Q: What chemical problem does this site pose for a binder? The target is a DUF1659 domain-containing protein from Phascolarctobacterium: MKGAENMTVSKNPTSLKLSMDVENGTNSLGAMQTKSTSVGSVRLDAEAAKCLAVTEAIGELMSHAVVNVYVTEKAELDKAE

A: It asks for greasy and polar contacts side by side. One target helix offers small or hydrophobic side chains (Ala53, Val54, Ala57, Ile58, Leu61) but also charged Lys50 and Glu60. Next to it lie a strand with exposed backbone around Val39, a loop with Arg43, and a polar end at Ser63 and His64. A binder has to cover the greasy surface without leaving the charges and backbone groups unsatisfied. Structures and outcomes here are all computed with a structure prediction model; none is measured.

Q: The binder is an 85-residue minibinder, and this is its starting sequence: MKKLKKFKIKHPASVEALAKKEGKDPEELVDEFQDNLSEEDLNSLIKAIEEVMDLSPEELKEEIEENLEEALEEFVKELEKKKKQ

A: Its helices 4 and 5 carry most of the modelled interface, with help from the loops before and after helix 4. Each round changes the current lead, and substitutions stay only if the prediction improves.

Q: Round 1 combines A48F in helix 4 with E74Q in helix 5. What happens?

A: Predicted binding is far weaker, and the starting design remains the current lead. Binder Ala48 packs against target Val54, while Glu74 hydrogen-bonds to target His64 and packs on it. With the changes, the model no longer settles on a reliable docking, so the new contacts can't be read. Phe is much bulkier than Ala and may not fit, but the pair can't be separated.

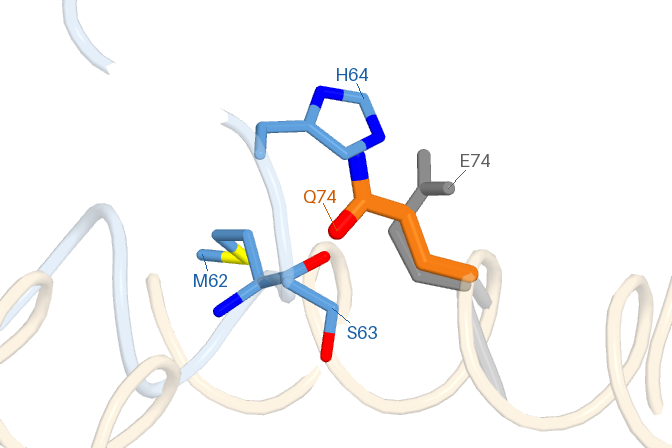
Close-up of E74Q laid onto the earlier design's pose, with the old side chain in gray, the new one in orange and target residues Met62, Ser63 and His64 in blue. These views use one predicted model apiece and draw its polar contacts as dashes; a bond that most other predictions lack is treated as absent in the text.

Q: Round 2 makes three substitutions in helix 5: N67K, E70M and E74D. Do they help?

A: The modelled interface improves, and all three enter the current lead. Asn67 has only marginal contacts; Lys67 packs on target Val39 and Ile58, and its side chain hydrogen-bonds to the backbone of Val39. Met70 keeps Glu70's packing on target Met62 and adds Thr37. Asp74 keeps the His64 contacts and adds Met62 and Ser63, including a side-chain hydrogen bond to Ser63's backbone. The added contacts plausibly explain the gain, though not how much each substitution contributes.

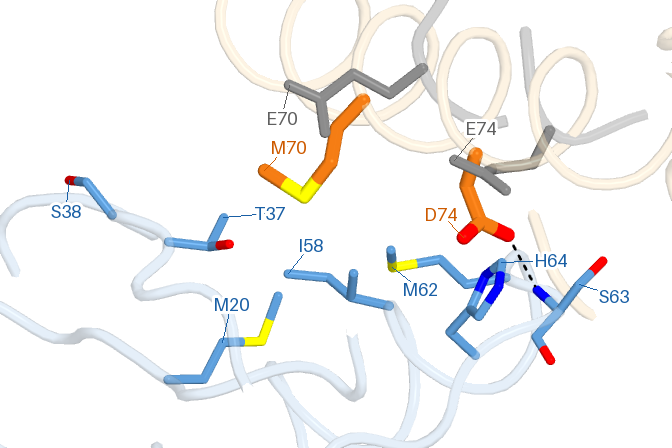
Close-up of E74D and E70M with target residues Met20, Thr37, Ser38, Ile58, Met62, Ser63 and His64.

Q: Round 3 tries L37T in the loop before helix 4, S44W in helix 4 and M70A in helix 5. How does that set fare?

A: It is predicted to weaken binding greatly, so the lead stands. Leu37 packs on target Leu61, and Thr37 loses that contact. Trp44 gains packing on target Ala53 and Ala57, where Ser44 has little. Ala70 gives up Thr37 and keeps only a slight touch on Met62, while the unchanged Ala48 loses Val54. Polar Thr probably suits greasy Leu61 poorly, but the three effects are not isolated.

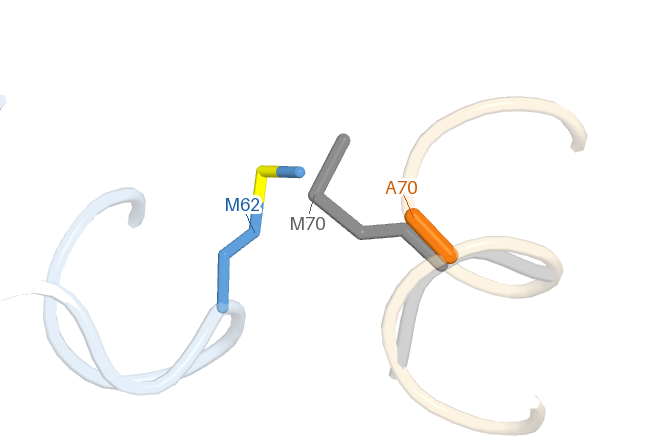
Close-up of M70A, with the old binder laid onto the new pose, and target residue Met62.

Q: In round 4, helix 4 takes D41R and I49V, and helix 5 takes E78S. Does the prediction move?

A: Predicted binding is essentially unchanged, and none of the three is kept. Asp41 sits near target Glu60, which has the same charge. Arg41 instead forms a salt bridge with Glu60, hydrogen-bonds to its backbone and also packs on Leu61. Val49 is as marginal at target Val54 as Ile49, and Ser78 loses Glu78's packing on Ser63. Better charge pairing at 41 may be offset by the loss at 78, but the contacts don't settle it.

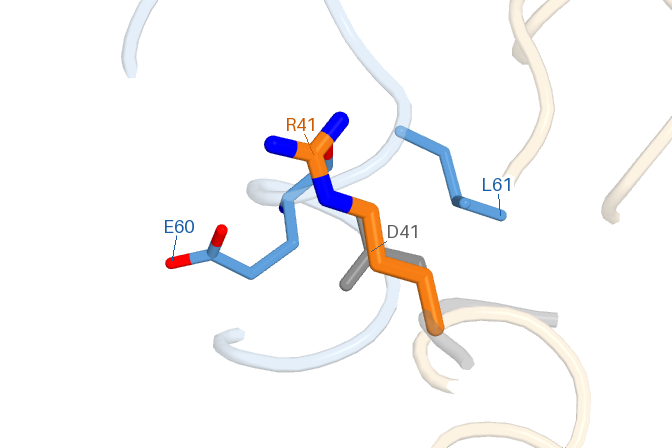
Close-up of D41R with target residues Glu60 and Leu61.

Q: Round 5 brings M1Q at the start of the chain, L37V in the loop and S44N in helix 4. What is the result?

A: Predicted binding is stronger, and all three join the current lead. The contacts offer little explanation. Residue 1 touches nothing steadily before or after, Val37 packs on target Leu61 just as Leu37 does, and Asn44 remains marginal at Ala57. Asp41 even loses its packing on Glu60. Val37 at least shows that a smaller hydrophobic side chain can hold the Leu61 contact.

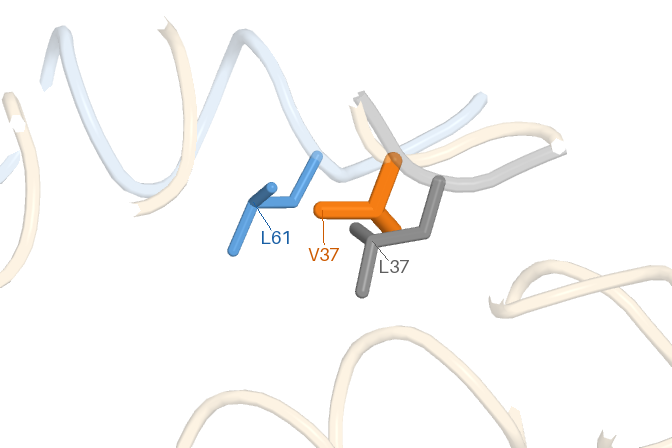
Close-up of L37V with target residue Leu61.

Q: Round 6 swaps V52L at the end of helix 4, M53L just after it and K67W in helix 5. Does the interface tolerate this?

A: The modelled interface deteriorates severely, with no dependable docking, and the lead is unchanged. Val52 packs on target Val42, Ala46, Lys50, Cys51 and Val54 and pairs backbone to backbone with Arg43. Met53 packs on Gly40 and Val42, and Lys67 holds Val39 and Ile58. Trp67 cannot replace the charged end of Lys, which may contribute, but blame can't be divided among the three.

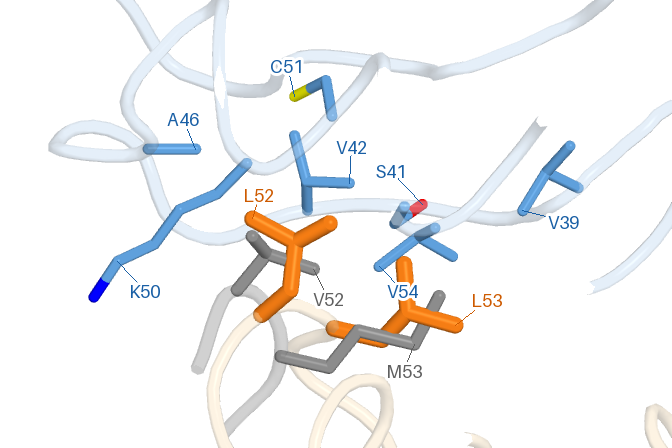
Close-up of V52L and M53L with target residues Val39, Ser41, Val42, Ala46, Lys50, Cys51 and Val54.

Q: Round 7 puts charge into helix 4 with L45K and V52E. What does the model predict?

A: Much weaker binding, again without a trustworthy pose; neither is kept. Leu45 packs on target Ala57, and Val52 sits in the largely greasy patch described in the last round. A likely reason is that charged side chains are poor replacements for hydrophobic ones here, although the two are tested only together.

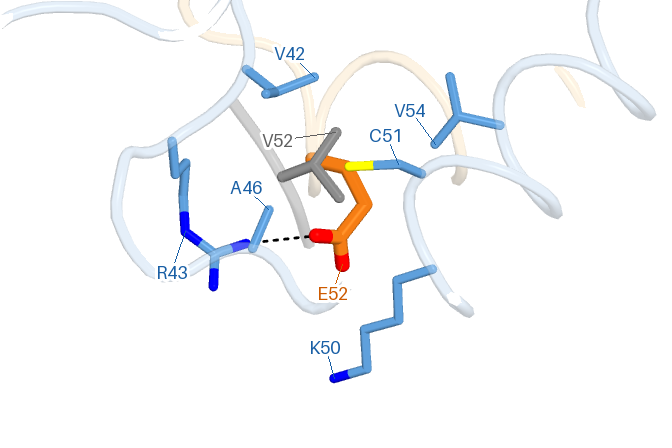
Close-up of V52E with target residues Val42, Arg43, Ala46, Lys50, Cys51 and Val54.

Q: Round 8 changes helix 5 at three places: K67F, A71L and E78Q. Better or worse?

A: Predicted binding is weaker, and the lead stays as it was. Phe67 packs on target Ile58 and Leu61 but loses Val39, including the hydrogen bond to its backbone. Leu71 keeps Ala71's packing on Leu61 and adds Met62. Gln78 loses Glu78's contacts with Ser63 and His64, and Asp74 loses its hold on Met62 and Ser63. Phe cannot supply the hydrogen bond that Lys67 makes, a plausible part of the cost.

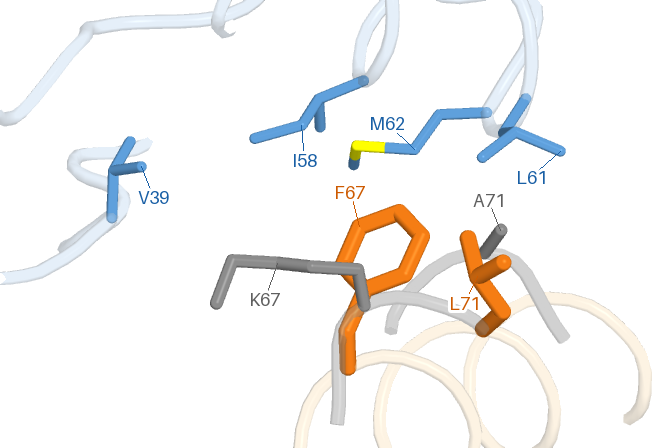
Close-up of K67F and A71L with target residues Val39, Ile58, Leu61 and Met62.

Q: Round 9 pairs M53E, in the loop after helix 4, with D74E in helix 5. What follows?

A: The pair is predicted to weaken binding and is dropped. Glu53 exchanges Met53's packing on target Gly40 and Val42 for Ser41. Glu74 keeps Met62 and His64 but loses Ser63. Asp54 gains a salt bridge with target Arg43, which evidently does not compensate. The longer Glu74 may suit Ser63 less well than Asp, though M53E could matter as much.

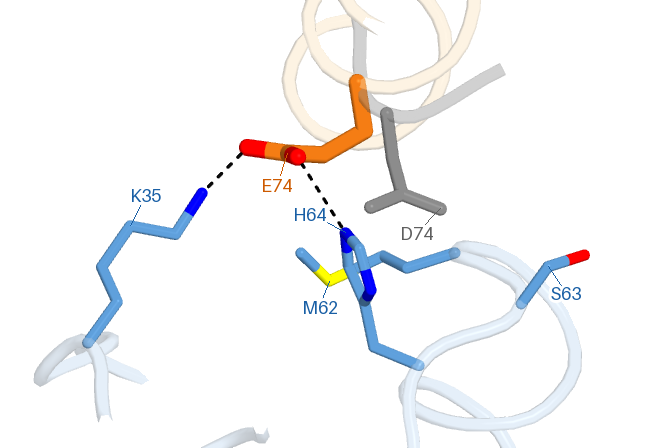
Close-up of D74E with target residues Lys35, Met62, Ser63 and His64.

Q: Round 10 introduces L45Y in helix 4, M53K in the loop and E63K in helix 5. How does the complex respond?

A: The modelled interface deteriorates, and the current lead holds. The binder docks differently, and none of the three new side chains keeps a steady target contact. Leu45 loses Ala57 and Met53 loses Gly40 and Val42, while Glu63 had only grazed Val39. Tyr and Lys are both more polar than the residues they replace at 45 and 53, which may hurt, but the shifted pose hides which change matters.

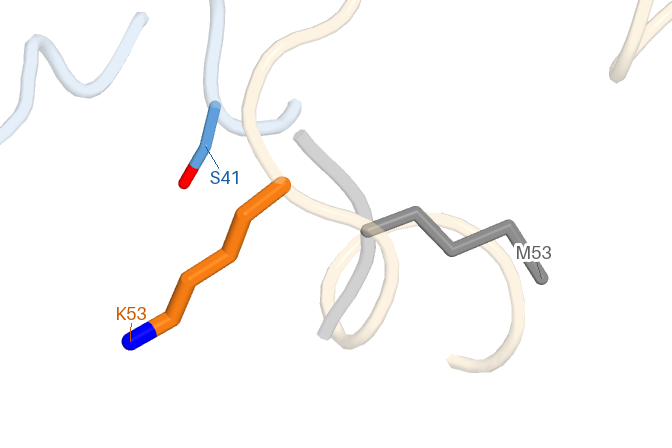
Close-up of M53K, with the old binder laid onto the new pose, and target residue Ser41.

Q: Round 11 returns to helix 4 with D41Q and E50M. Is there any effect?

A: Predicted binding is stronger, and both substitutions are carried forward. Gln41 removes the like charge near target Glu60, hydrogen-bonds to that residue's backbone through its side chain and packs on Leu61. Met50 stays as marginal at Arg43 as Glu50. Relief of the charge clash is a reasonable explanation, though E50M is not isolated.

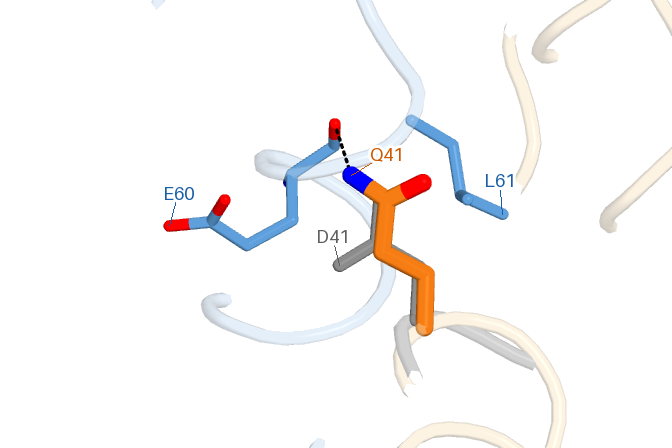
Close-up of D41Q with target residues Glu60 and Leu61.

Q: Round 12 repeats M53E and D74E, now on the new lead. Does the changed background alter the answer?

A: No rescue appears: binding is predicted to be much weaker, and the lead remains. Glu53 now only grazes target Ser41, Val42 and Arg43. Glu74 keeps Met62 and a hydrogen bond to His64 but loses Ser63. Asp54 loses its packing on Arg43, and Met70 loses Thr37. Replacing greasy Met53 with a charged residue is a likely cost, still entangled with D74E.

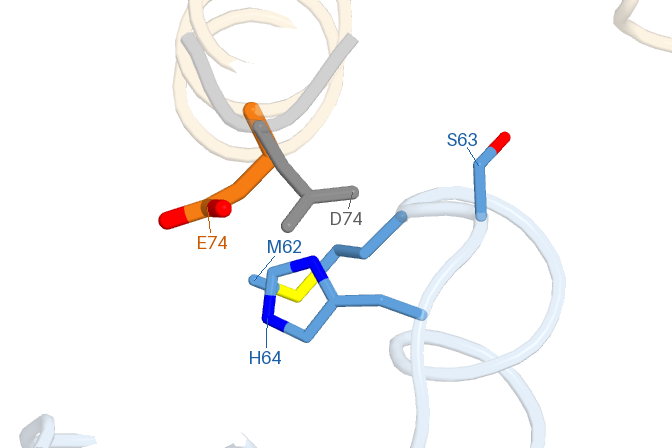
Close-up of D74E with target residues Met62, Ser63 and His64.

Q: Round 13 makes Q41E and V52L in helix 4 and D74I in helix 5. What does that do?

A: The modelled interface deteriorates sharply, and nothing is kept. Glu41 brings back the like charge beside target Glu60 and loses the contacts of Gln41. Leu52 keeps most of Val52's contacts but not Ala46. Ile74 still packs on Met62 and His64, yet it cannot hydrogen-bond through its side chain, so the polar links to Ser63 and His64 vanish. That loss and the returned charge are both plausible causes.

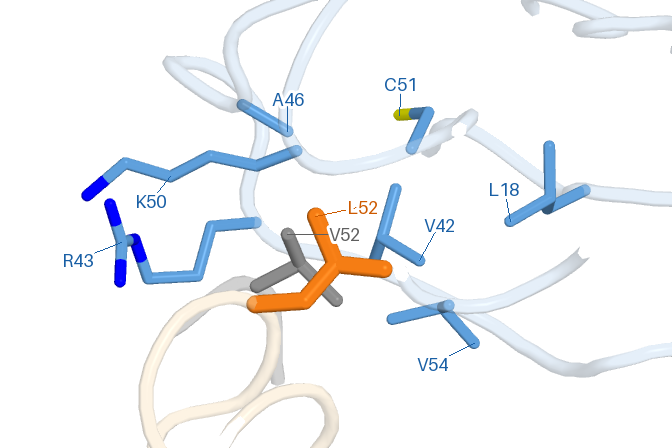
Close-up of V52L with target residues Leu18, Val42, Arg43, Ala46, Lys50, Cys51 and Val54.

Q: Round 14 tests Q41L and M50D in helix 4 with K67R in helix 5. Any improvement?

A: No, predicted binding is weaker, and the lead is retained. Leu41 packs on target Ala57, Glu60 and Leu61 but cannot make Gln41's hydrogen bond. Asp50 loses even the marginal touch on Arg43. Arg67 reproduces all of Lys67's listed contacts, so they give no sign that it is at fault. The lost polar link at 41 may contribute.

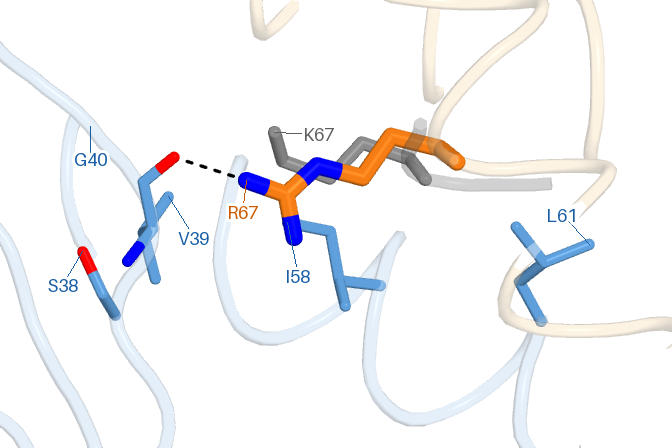
Close-up of K67R with target residues Ser38, Val39, Gly40, Ile58 and Leu61.

Q: In round 15, helix 5 receives L68F and M70K. Where does that lead?

A: To much weaker predicted binding, so both are rejected. Phe68 packs on target Leu61, which Leu68 hardly reaches. Lys70 swaps Met70's packing on Thr37 for a side-chain hydrogen bond to the backbone of Ser38. Gln41 also loses Leu61, and Asp74 loses its bond to His64's backbone. Larger Phe68 may crowd its neighbors, but this is uncertain.

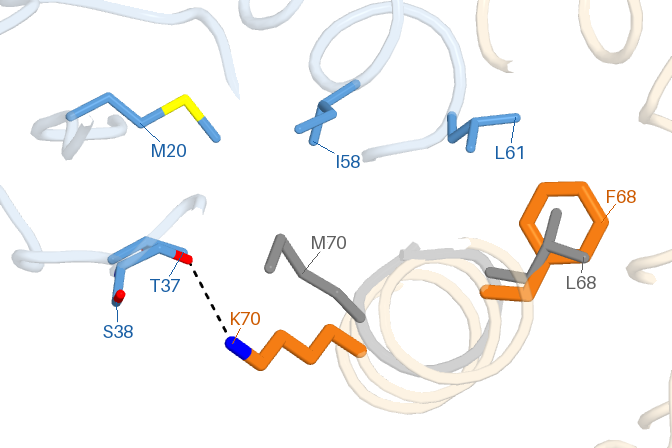
Close-up of M70K and L68F with target residues Met20, Thr37, Ser38, Ile58 and Leu61.

Q: Round 16 involves I49Q and V52I in helix 4 and D74E in helix 5. These look mild; are they?

A: Not in the prediction: binding is much weaker, and the lead is unchanged. Ile52 retains every contact of Val52, and Gln49 is as marginal at target Val54 as Ile49. Glu74 keeps Met62 and His64 but again loses Ser63, and Glu78 loses Ser63 too. The loss around Ser63 may matter, but the contacts don't fully explain so large a drop.

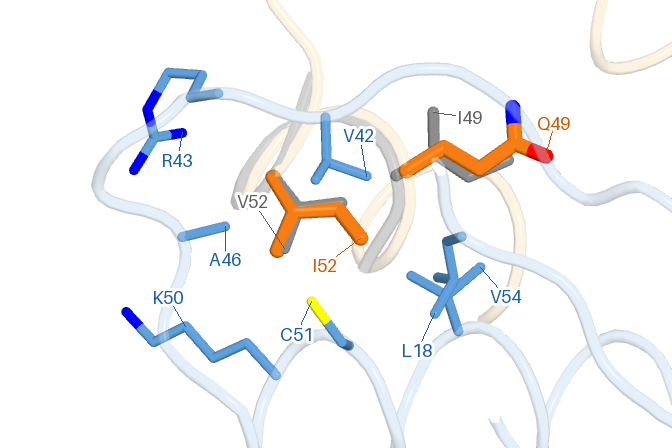
Close-up of V52I and I49Q with target residues Leu18, Val42, Arg43, Ala46, Lys50, Cys51 and Val54.

Q: Round 17 applies F33L in helix 3 with A48E and I49P in helix 4. What is predicted?

A: A large loss of binding, with no reliable docking; all three are discarded. Phe33 barely reaches target Leu61, and Ile49 barely reaches Val54, but Ala48 packs on Ala53 and Val54. Pro is known to disrupt helices, so I49P could disturb helix 4, while Glu48 would place a larger, charged group against a greasy surface. The round cannot tell them apart.

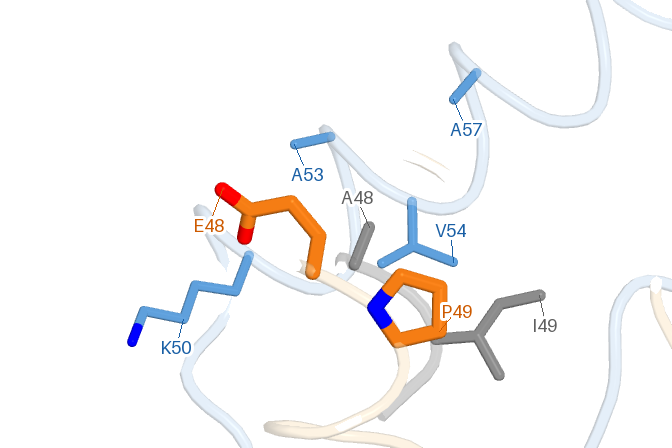
Close-up of A48E and I49P with target residues Lys50, Ala53, Val54 and Ala57.

Q: Round 18 tries N44S and L45F in helix 4 and K67N in helix 5. Does more greasy contact at 45 pay?

A: Not in this combination, which is predicted to weaken binding greatly; the lead stays. Phe45 keeps target Ala57 and adds Ile58 and Leu61, while Ser44 is as marginal as Asn44. Asn67 keeps Ile58 but loses Val39 and the hydrogen bond to its backbone. Gln41 also gives up Leu61. Shorter Asn67 probably cannot do what Lys67 does, though Phe45 may share the blame.

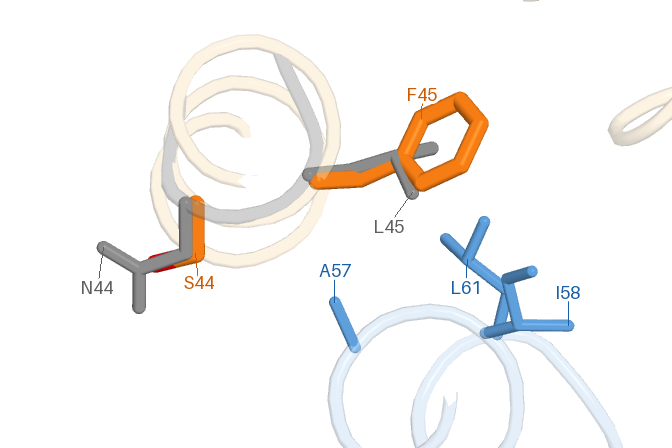
Close-up of L45F and N44S with target residues Ala57, Ile58 and Leu61.

Q: Round 19 places M50W and E51W in helix 4 and D74S in helix 5. What comes of it?

A: The modelled interface deteriorates, and none is adopted. Trp50 has no steady contact. Trp51 keeps the hydrogen bond from its own backbone to target Arg43 and packs on Lys50, but the salt bridge with Lys50 is gone. Ser74 still hydrogen-bonds to His64 and now to Met62's backbone, but loses Ser63. Uncharged Trp cannot replace Glu51's salt bridge, one likely cost among several.

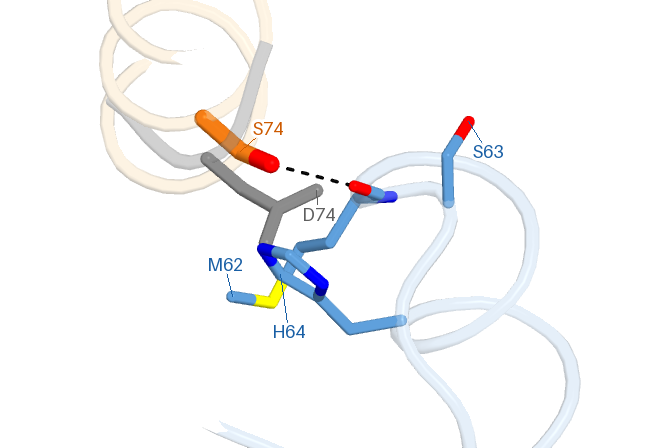
Close-up of D74S with target residues Met62, Ser63 and His64.

Q: Which design is best overall, and how does it compare with the start?

A: The lead set in round 11, with predicted binding far stronger than the start. It carries M1Q, L37V, D41Q, S44N, E50M, N67K, E70M and E74D: QKKLKKFKIKHPASVEALAKKEGKDPEELVDEFQDNVSEEQLNNLIKAIMEVMDLSPEELKEEIEEKLEMALEDFVKELEKKKKQ

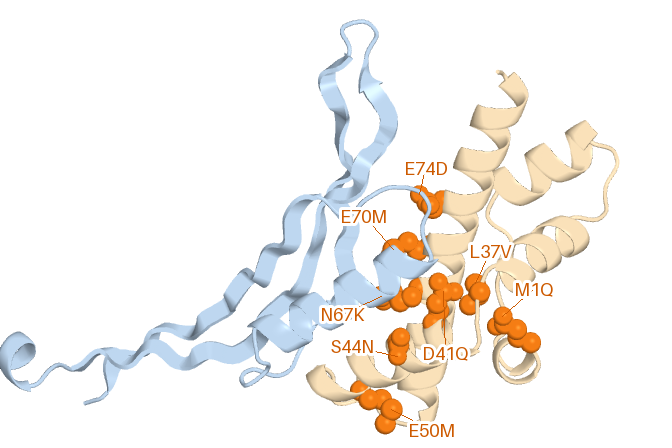
The whole final complex, with the target in pale blue, the binder in pale orange and the side chains that differ from the start as orange spheres.

Q: What, then, does this target want from a binder?

A: The predictions favor a hydrophobic core from helix 4. Val52 fills the patch between target Val42 and Val54, and Leu, Ile and Glu all appear there only in losing sets. Small Ala48 suits Ala53 and Val54, Leu45 covers Ala57, and Val37 meets Leu61. Met53 is best left greasy beside Gly40 and Val42, as Glu, Lys and Leu all come with losses.

Around that core, polar groups need precise partners. Neutral, polar Gln41 suits the Glu60 backbone and Leu61, and an acid there risks repulsion. Glu51 pairs with Lys50. Lys67 reaches the backbone of Val39, Met70 covers Thr37, and Asp74 links Ser63 with His64, where Glu, Ser and Ile each lose part of the network. Glu78 supports the same end.

What to avoid is charge against the greasy helix, bulk at Ala48, and the assumption that more contact means better binding: Phe45 and Phe68 both gain packing in losing rounds. Most substitutions were tested in groups, so these are preferences drawn from predictions, not proven rules for single residues.